The starting design was a 124-residue nanobody set against subunit epsilon of the F0F1 ATP synthase from Thermosipho, which it contacted mainly through CDR2 and CDR3. All structures and binding outcomes described here were predicted by computer, not measured.

Target sequence: MRLKIYYPNGLYFDKEVDIVTVRTEVGEMGILKDRAPIIAKLKVDKVIAKKNDEKFEYIVDDGFLHCDGENVIIITEDVKDEINPHEYLGG

Starting nanobody: QVQLVESGGGLVQAGGSLRLSCAASRRIFSNYRMAWFRQAPGKEREFVAKIGRYFGFPTYGDSVKGRFTISRDNAEYLVYLQMDSLKPEDTAVYYCAAIKFFRRSISENSADYWGQGTQVTVSS

The predicted pose of the binder on its target:
């Protein structure tokens, strides 16, 4: 399945992945290919994607996730790599 | 120098509505997440609502979700808090705040700038 992460400056991430893990208002969610369609409000927290042995880890600001079984689309106010234990810095 | 100015506070009956406004400088409005906090007597400041600087995604505290609406006017550099179905427990000084960095948890320590506050009193 394809993960795309959009933020105000455009497309931040666009890769084929096996699983996406997110934090939503109602809890942590793992997304696999062919999952039933969903729209969820994201918490300010980690987005983790994996492809085989490769792991991608980001922190997202407020936003939404849309999943249609083939595409996972995240639209967020800000996004960055997870580098530091401090609260994530936008801007 | 005052960079955030609240207005619209006052006395209102329970079940009533009130709209607060916050005027911000262009620099603050364009570069910061705008938020509302409140402080009841003898309590700590608590988060009420915030709004993203670009898409405008809102987030609300649990006690006000479904009753309050945060919005913004990008042309006038104004942030609003529409308060509906007001309760006596909503009585507090309401503060406009600006938050530079996004965080997992929002507290008063998250804000970089504060307004002077506007009193809201909800009578029984």
């Amino acid at each position: 399945m394809r993960l795309k992460i959009y933020y105000p400056n455009g497309l931040y991430f666009d890769k084929e992945v096996d699983i996406v893990t997110v934090r939503t208002e109602v809890g942590e969610m793992g997304i696999l290919k062919d999952r039933a369609p969903i729209i969820a409000k994201l918490k300010v927290d980690k987005v983790i994607a994996k492809k085989n042995d490769e792991k991608f880890e980001y922190i997202v600001d407020d936003g939404f996730l849309h999943c249609d079984g083939e595409n996972v689309i995240i639209i967020t106010e800000d996004v960055k790599d997870e580098i530091n234990p401090h609260e994530y810095l936008g801007g | 120098q005052v960079q955030l100015v609240e207005s619209g506070g006052g006395l209102v009956q329970a079940g009533g509505s009130l709209r607060l406004s916050c005027a911000a400088s262009r620099r603050i409005f364009s570069n910061y997440r705008m938020a509302w906090f409140r402080q009841a007597p003898g309590k700590e400041r608590e988060f009420v609502a915030k709004i993203g600087r670009y898409f405008g995604f809102p987030t609300y505290g649990d006690s006000v979700k479904g009753r309050f609406t945060i919005s913004r006017d990008n042309a006038e550099y104004l942030v609003y808090l529409q308060m509906d179905s007001l309760k006596p427990e909503d009585t507090a000084v309401y503060y406009c705040a600006a938050i530079k960095f996004f965080r997992r948890s929002i507290s008063e320590n998250s804000a970089d700038y504060w307004g002077q506050g506007t009193q809201v009193t909800v009578s029984s």

Residues are numbered sequentially along each chain, not by an antibody scheme. In CDR2, binder residues 54 to 57 made backbone hydrogen bonds to target E77, while F55 and F57 covered a patch that included target P8, F64 and I75. In CDR3, F102 lay against a second patch around target I59 and V60. Salt bridges joined binder R33 to target D61 and D78, binder K50 to D62, binder R104 to D45, and the binder's framework residue K65 to E25. This design was the first baseline, and only a candidate that outranked the baseline took its place.

## Candidate 1: R33K

The replacement R33K changed the CDR1 arginine that paired with target D61 and D78. It was predicted to be harmful. The nanobody could no longer be placed reliably on the target. Lysine keeps the charge, but in this setting it may have been less able than arginine's broad guanidinium group to span those two aspartates.

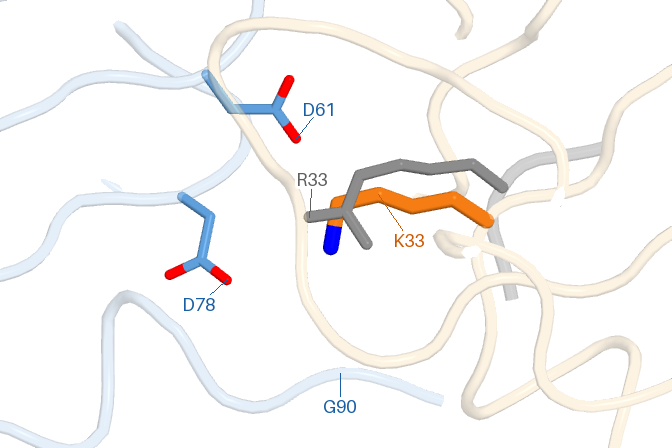
R33K, with the old side chain in gray, the new one in orange, and target D61, D78 and G90 in blue. Here and below, any dashes link polar atoms that lie close in one sampled model; only those that persist from model to model count as bonds in the text.

## Candidate 2: P58G

P58G removed a CDR2 proline that only grazed target K41. Predicted affinity was much lower, and no dependable binding arrangement emerged. Proline restricts the backbone and glycine frees it, so P58 probably helped hold the neighboring contact residues in shape.

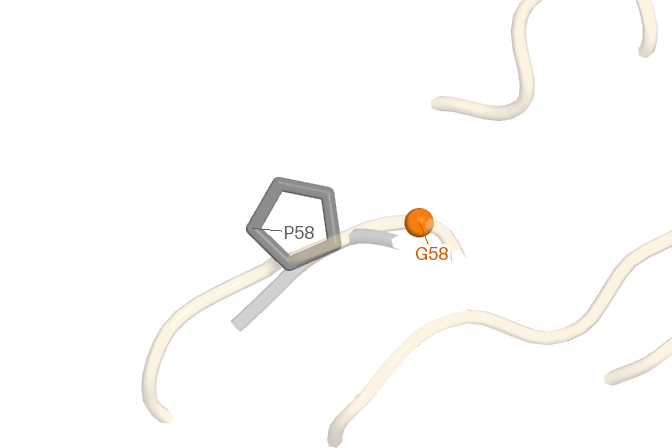
The site of P58G in the binder.

## Candidate 3: F102S

F102S put serine in place of the CDR3 ring that rested on target V44, I59, V60, D61, D78, K80 and G90. The candidate was inferior by the score. Serine just reached K80, and the nanobody shifted: binder F101 moved onto I59, V60 and D61, while binder R33 lost its bridge to D78. The neighboring ring apparently could not make up for the missing one.

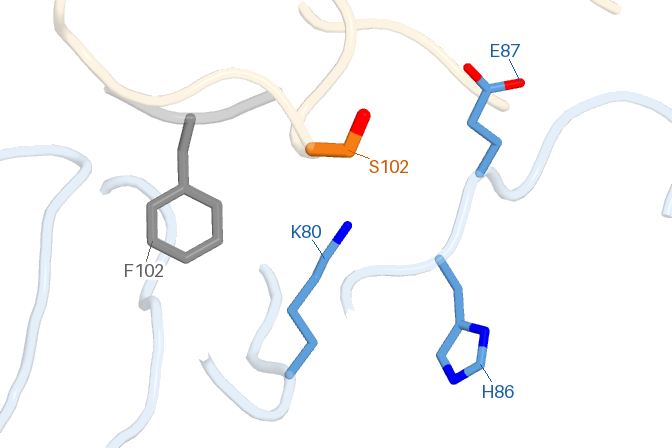
F102S with target K80, H86 and E87, the old binder laid onto the new pose.

## Candidate 4: Y54D

In CDR2, Y54D replaced a tyrosine that lay against target P8 and made a backbone hydrogen bond to E77. Predicted affinity was higher, and Y54D entered the baseline.

Aspartate kept both contacts, although it brought a negative charge close to E77. Elsewhere, binder R53 and F102 gained backbone hydrogen bonds to target E77 and D61 respectively, and binder F101 met D78. Lost were the links from binder R33 to D78, T59 to D62 and F102 to V44. The smaller residue may have let the loops settle in a way that outweighed the repulsion.

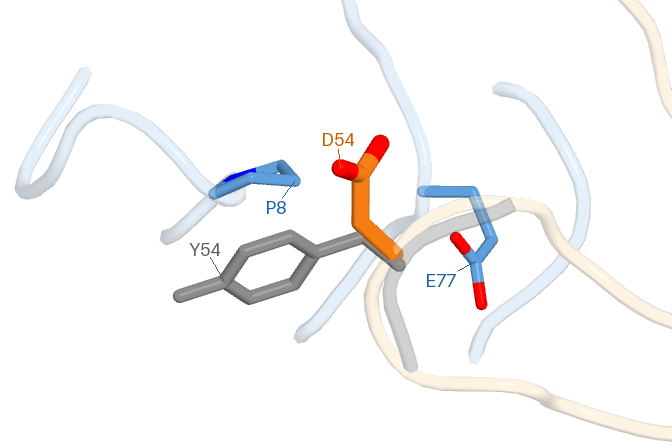
Y54D beside target P8 and E77.

## Candidate 5: G52M

G52M added a long side chain to a CDR2 glycine in faint contact with target E77. This was predicted to be very harmful, and the complex had no well-defined pose. There was probably too little room for methionine, or the loop needed a backbone shape that glycine adopts most easily.

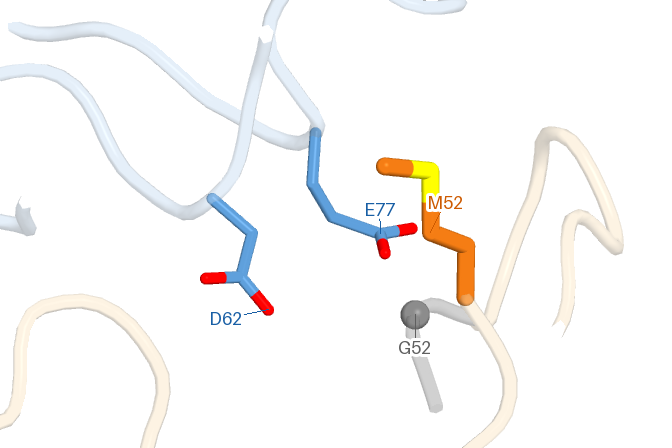
G52M with target D62 and E77.

## Candidate 6: R104G

Binder R104, in CDR3, leaned on target D45 and formed a salt bridge with it, and R104G removed that side chain. The candidate was far inferior by the score. Its placement on the target became uncertain, plausibly because it had lost a charge pair and gained loop flexibility at once.

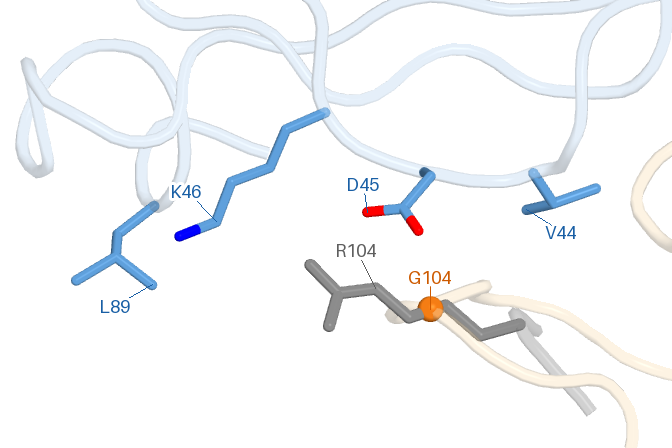
R104G with target V44, D45, K46 and L89.

## Candidate 7: G56E

G56E altered the CDR2 glycine that made a backbone hydrogen bond to target E77. Predicted affinity fell sharply, and no convincing pose remained. Glutamate may have crowded this close approach while adding negative charge to an already acidic neighborhood.

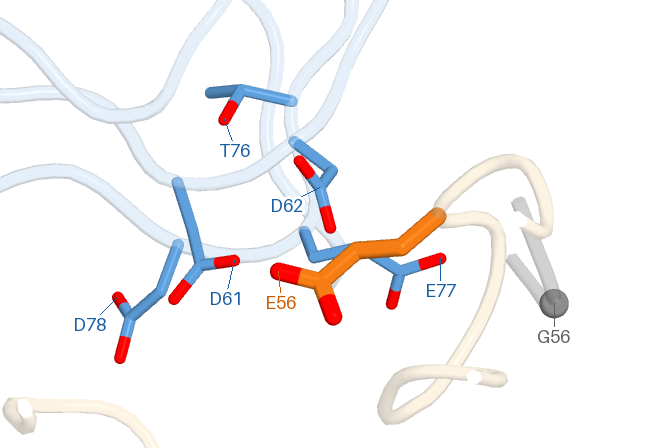
G56E laid onto the earlier design's pose, with target D61, D62, T76, E77 and D78.

## Candidate 8: G52N

G52N placed asparagine at the binder glycine that skimmed target E77. The replacement was predicted to be strongly harmful, again leaving the binding mode unresolved. Since a polar side chain fared as badly as a nonpolar one, the likely requirement was glycine's small size or backbone freedom.

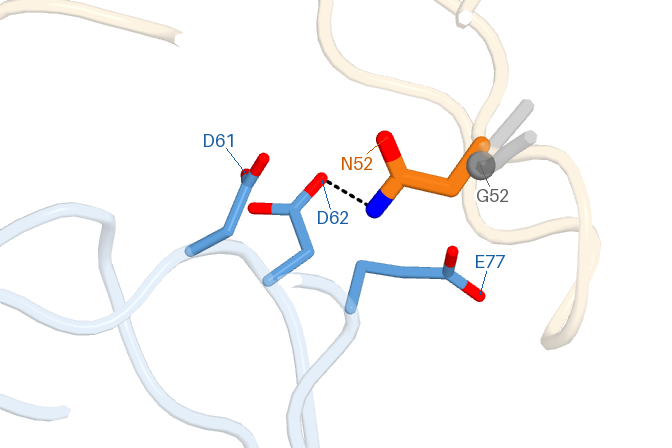
G52N with target D61, D62 and E77.

## Candidate 9: F101W

F101W enlarged the CDR3 ring that lay on target D61 and D78. It was predicted to be harmless but no improvement, so the baseline kept phenylalanine. Tryptophan instead lay on Y88, L89 and G90 near the target's C terminus. Binder R33 regained D78 and binder T59 regained D62, but the backbone hydrogen bonds of binder R53 and F102 disappeared. Gains and losses seem to have cancelled.

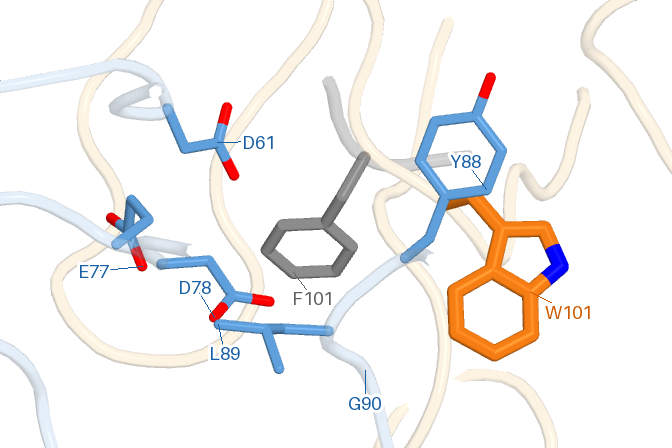
F101W with target D61, E77, D78, Y88, L89 and G90.

## Candidate 10: F55P

F55P replaced the CDR2 phenylalanine that contacted target Y7, P8, I75, T76 and E77 and made a backbone hydrogen bond to E77. The candidate was far inferior by the score and could not be positioned with confidence. Proline lacks both the aromatic surface and a backbone NH, so packing and loop geometry may have suffered together.

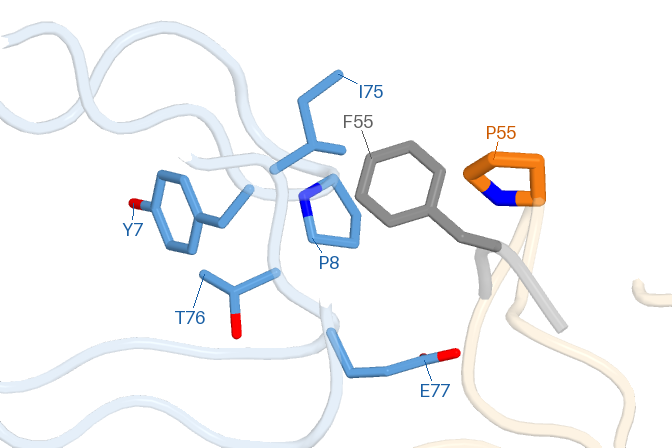
F55P with target Y7, P8, I75, T76 and E77.

## Candidate 11: R103P

R103P changed a CDR3 arginine that only brushed target V44. Predicted affinity was much lower, with no reliable pose. So light a contact hardly explained the loss. Proline may have distorted the backbone between binder F102 and R104, or the positive charge may have mattered near this acidic surface.

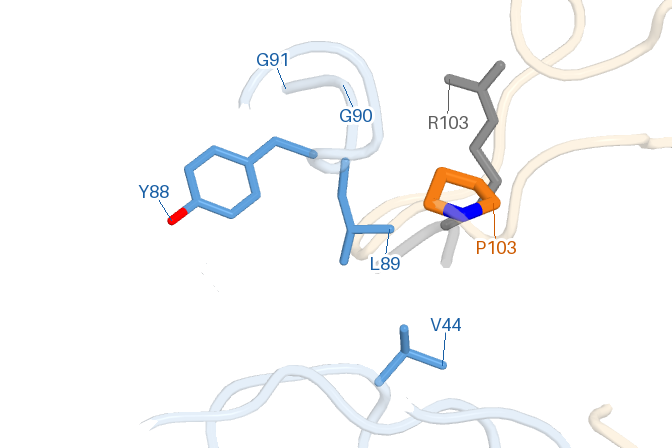
R103P with target V44 and Y88 through G91.

## Candidate 12: F101M

F101M exchanged the CDR3 ring on target D61 and D78 for a flexible, unbranched side chain. The replacement was predicted to be helpful and joined Y54D in the baseline.

Methionine rested on D61 and E77. Binder R53 traded its backbone hydrogen bond to E77 for a salt bridge with D78, binder F57 reached T76, and binder R104 stopped packing against D45 while keeping its salt bridge. Methionine probably fitted between the target's acidic loops more easily than either rigid ring.

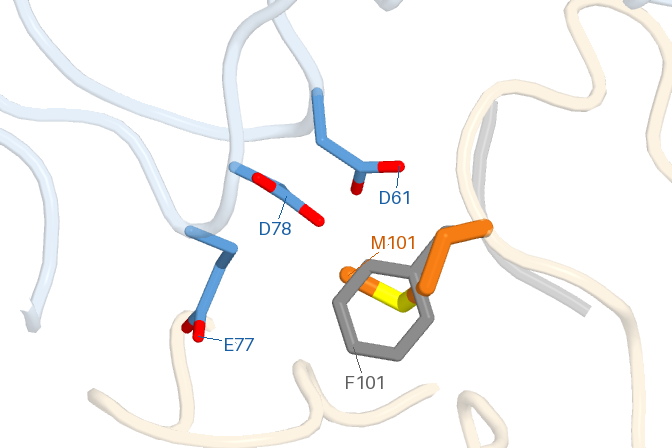
F101M with target D61, E77 and D78.

## Candidate 13: D54I

D54I put isoleucine where the binder's aspartate touched target P8 and made a backbone hydrogen bond to the similarly charged E77. It was predicted to be very harmful. Both contacts survived and the repulsion was gone, while binder R53 regained its backbone bond to E77 and binder F57 lost T76. These small changes did not explain so large a drop. With tyrosine also ranking below aspartate, the position may prefer a small polar residue.

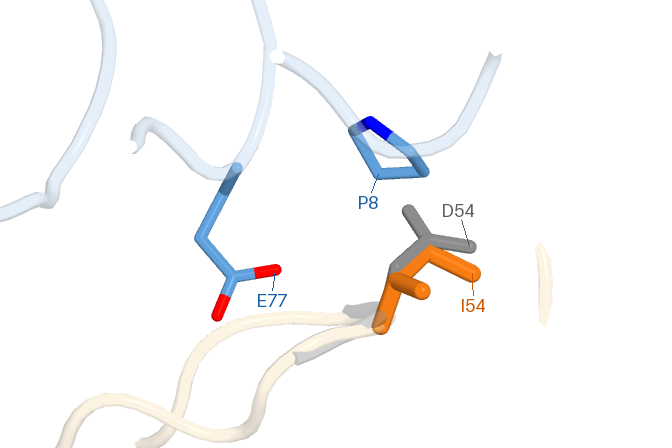
D54I beside target P8 and E77.

## Candidate 14: R33K

R33K was now made in the baseline carrying Y54D and F101M, where the arginine paired with target D61 and D62. The candidate was superior by the score and became the baseline.

Lysine kept both salt bridges, so the contacts alone did not account for the gain. The same replacement had been predicted to be harmful when arginine bridged D61 and D78. Perhaps lysine suited the adjacent aspartates once binder R53 had taken over D78. A replacement's effect can depend on the sequence around it.

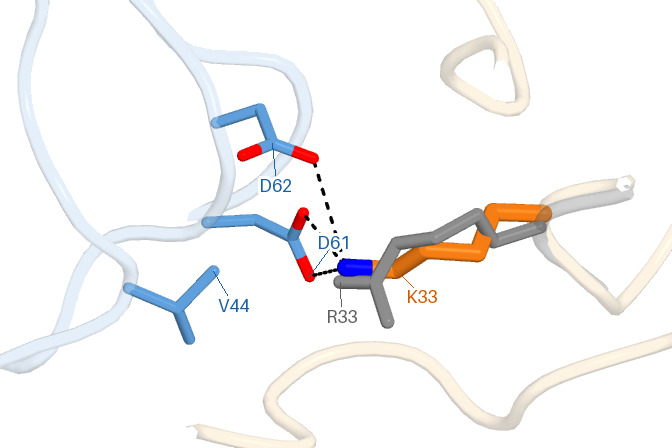
R33K with target V44, D61 and D62.

## Candidate 15: I106H

I106H changed a CDR3 isoleucine with no consistent target contact. Predicted affinity was about the same, and the baseline stood. Histidine found no lasting partner either, which probably explained the indifference.

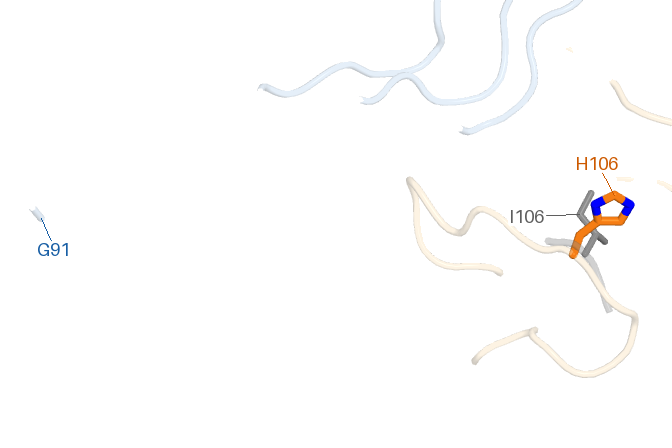
I106H with target G91.

## Candidate 16: S105Q

S105Q lengthened a polar CDR3 side chain that had no stable hold on the target. The candidate was level by the score and was not kept. Glutamine's extra reach apparently brought no useful partner within range.

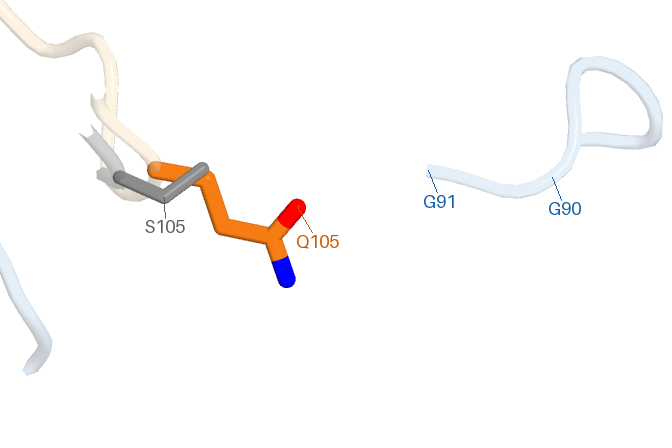
S105Q with target G90 and G91.

## Candidate 17: S107A

S107A removed the hydroxyl from another CDR3 serine without a regular target partner. It was predicted to be harmless, though it offered no gain and was set aside. Alanine was likewise unengaged, suggesting that the hydroxyl contributed little.

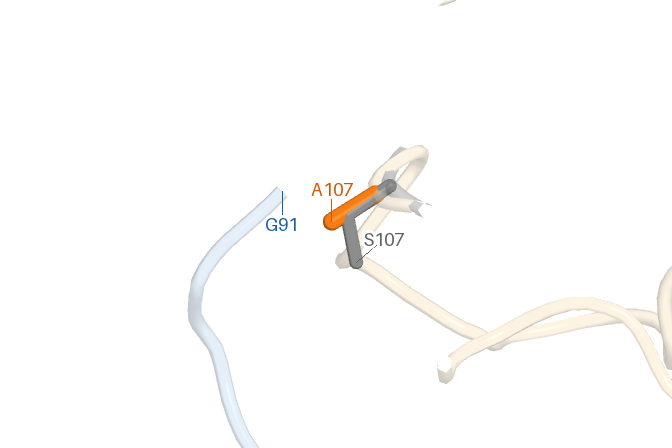
S107A with target G91.

## Candidate 18: S110G

S110G removed a side chain farther along CDR3, also without persistent target contact. Predicted affinity was essentially unchanged, and the baseline kept serine. Glycine formed no steady contact, and this part of the loop seemed to tolerate the added freedom.

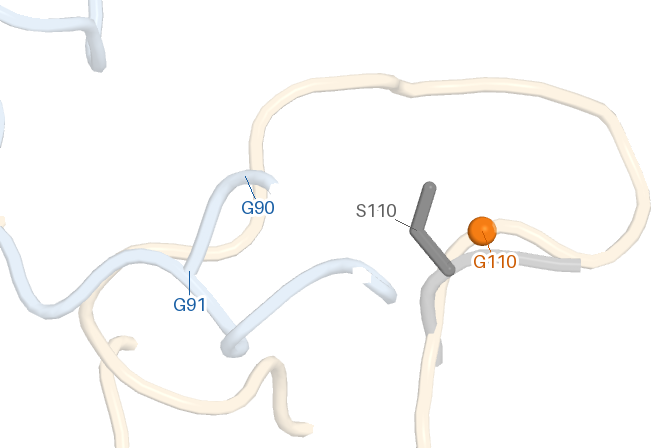
S110G with target G90 and G91.

## The resulting design and the target's preferences

The best design was candidate 14, which carried R33K, Y54D and F101M. It was far superior to the start by the score, and its interface was predicted with confidence.

Final nanobody: QVQLVESGGGLVQAGGSLRLSCAASRRIFSNYKMAWFRQAPGKEREFVAKIGRDFGFPTYGDSVKGRFTISRDNAEYLVYLQMDSLKPEDTAVYYCAAIKMFRRSISENSADYWGQGTQVTVSS

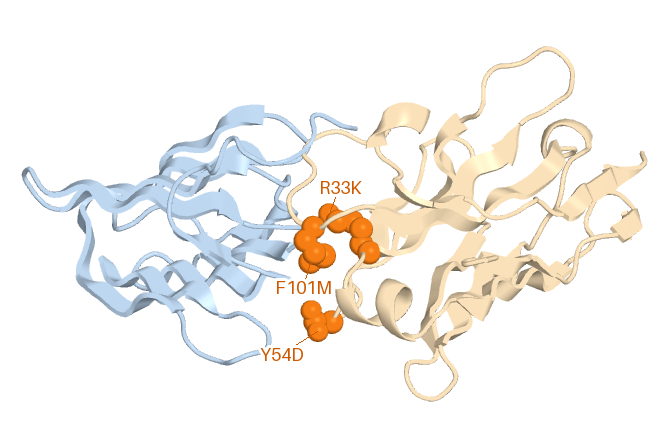
The whole final complex, with the target in pale blue, the binder in pale orange, and side chains that differ from the start as orange spheres.

The predictions favored a binder that met this target's aspartates with positive charges and covered its nonpolar patches with aromatic rings. Binder K33 paired with target D61 and D62, K50 with D62, R53 with D78 and R104 with D45, although the choice between lysine and arginine at position 33 depended on the other replacements. Binder F55 and F57 covered the region of target Y7, P8, F64 and I75, and binder F102 covered I59, V60, V79 and K80. Binder residues 54 to 57 held target E77 through backbone hydrogen bonds. Of the residues tried, aspartate was preferred at binder position 54 and flexible methionine at 101.

The predictions disfavored side chains at binder G52 and G56, glycine in place of P58, proline at 55 or 103, isoleucine at 54, and loss of the large side chains at 102 and 104. Several of these positions had very little target contact, so preserving loop shape appeared to matter alongside preserving contacts. The replacements tried at binder positions 105, 106, 107 and 110 left predicted affinity about where it was.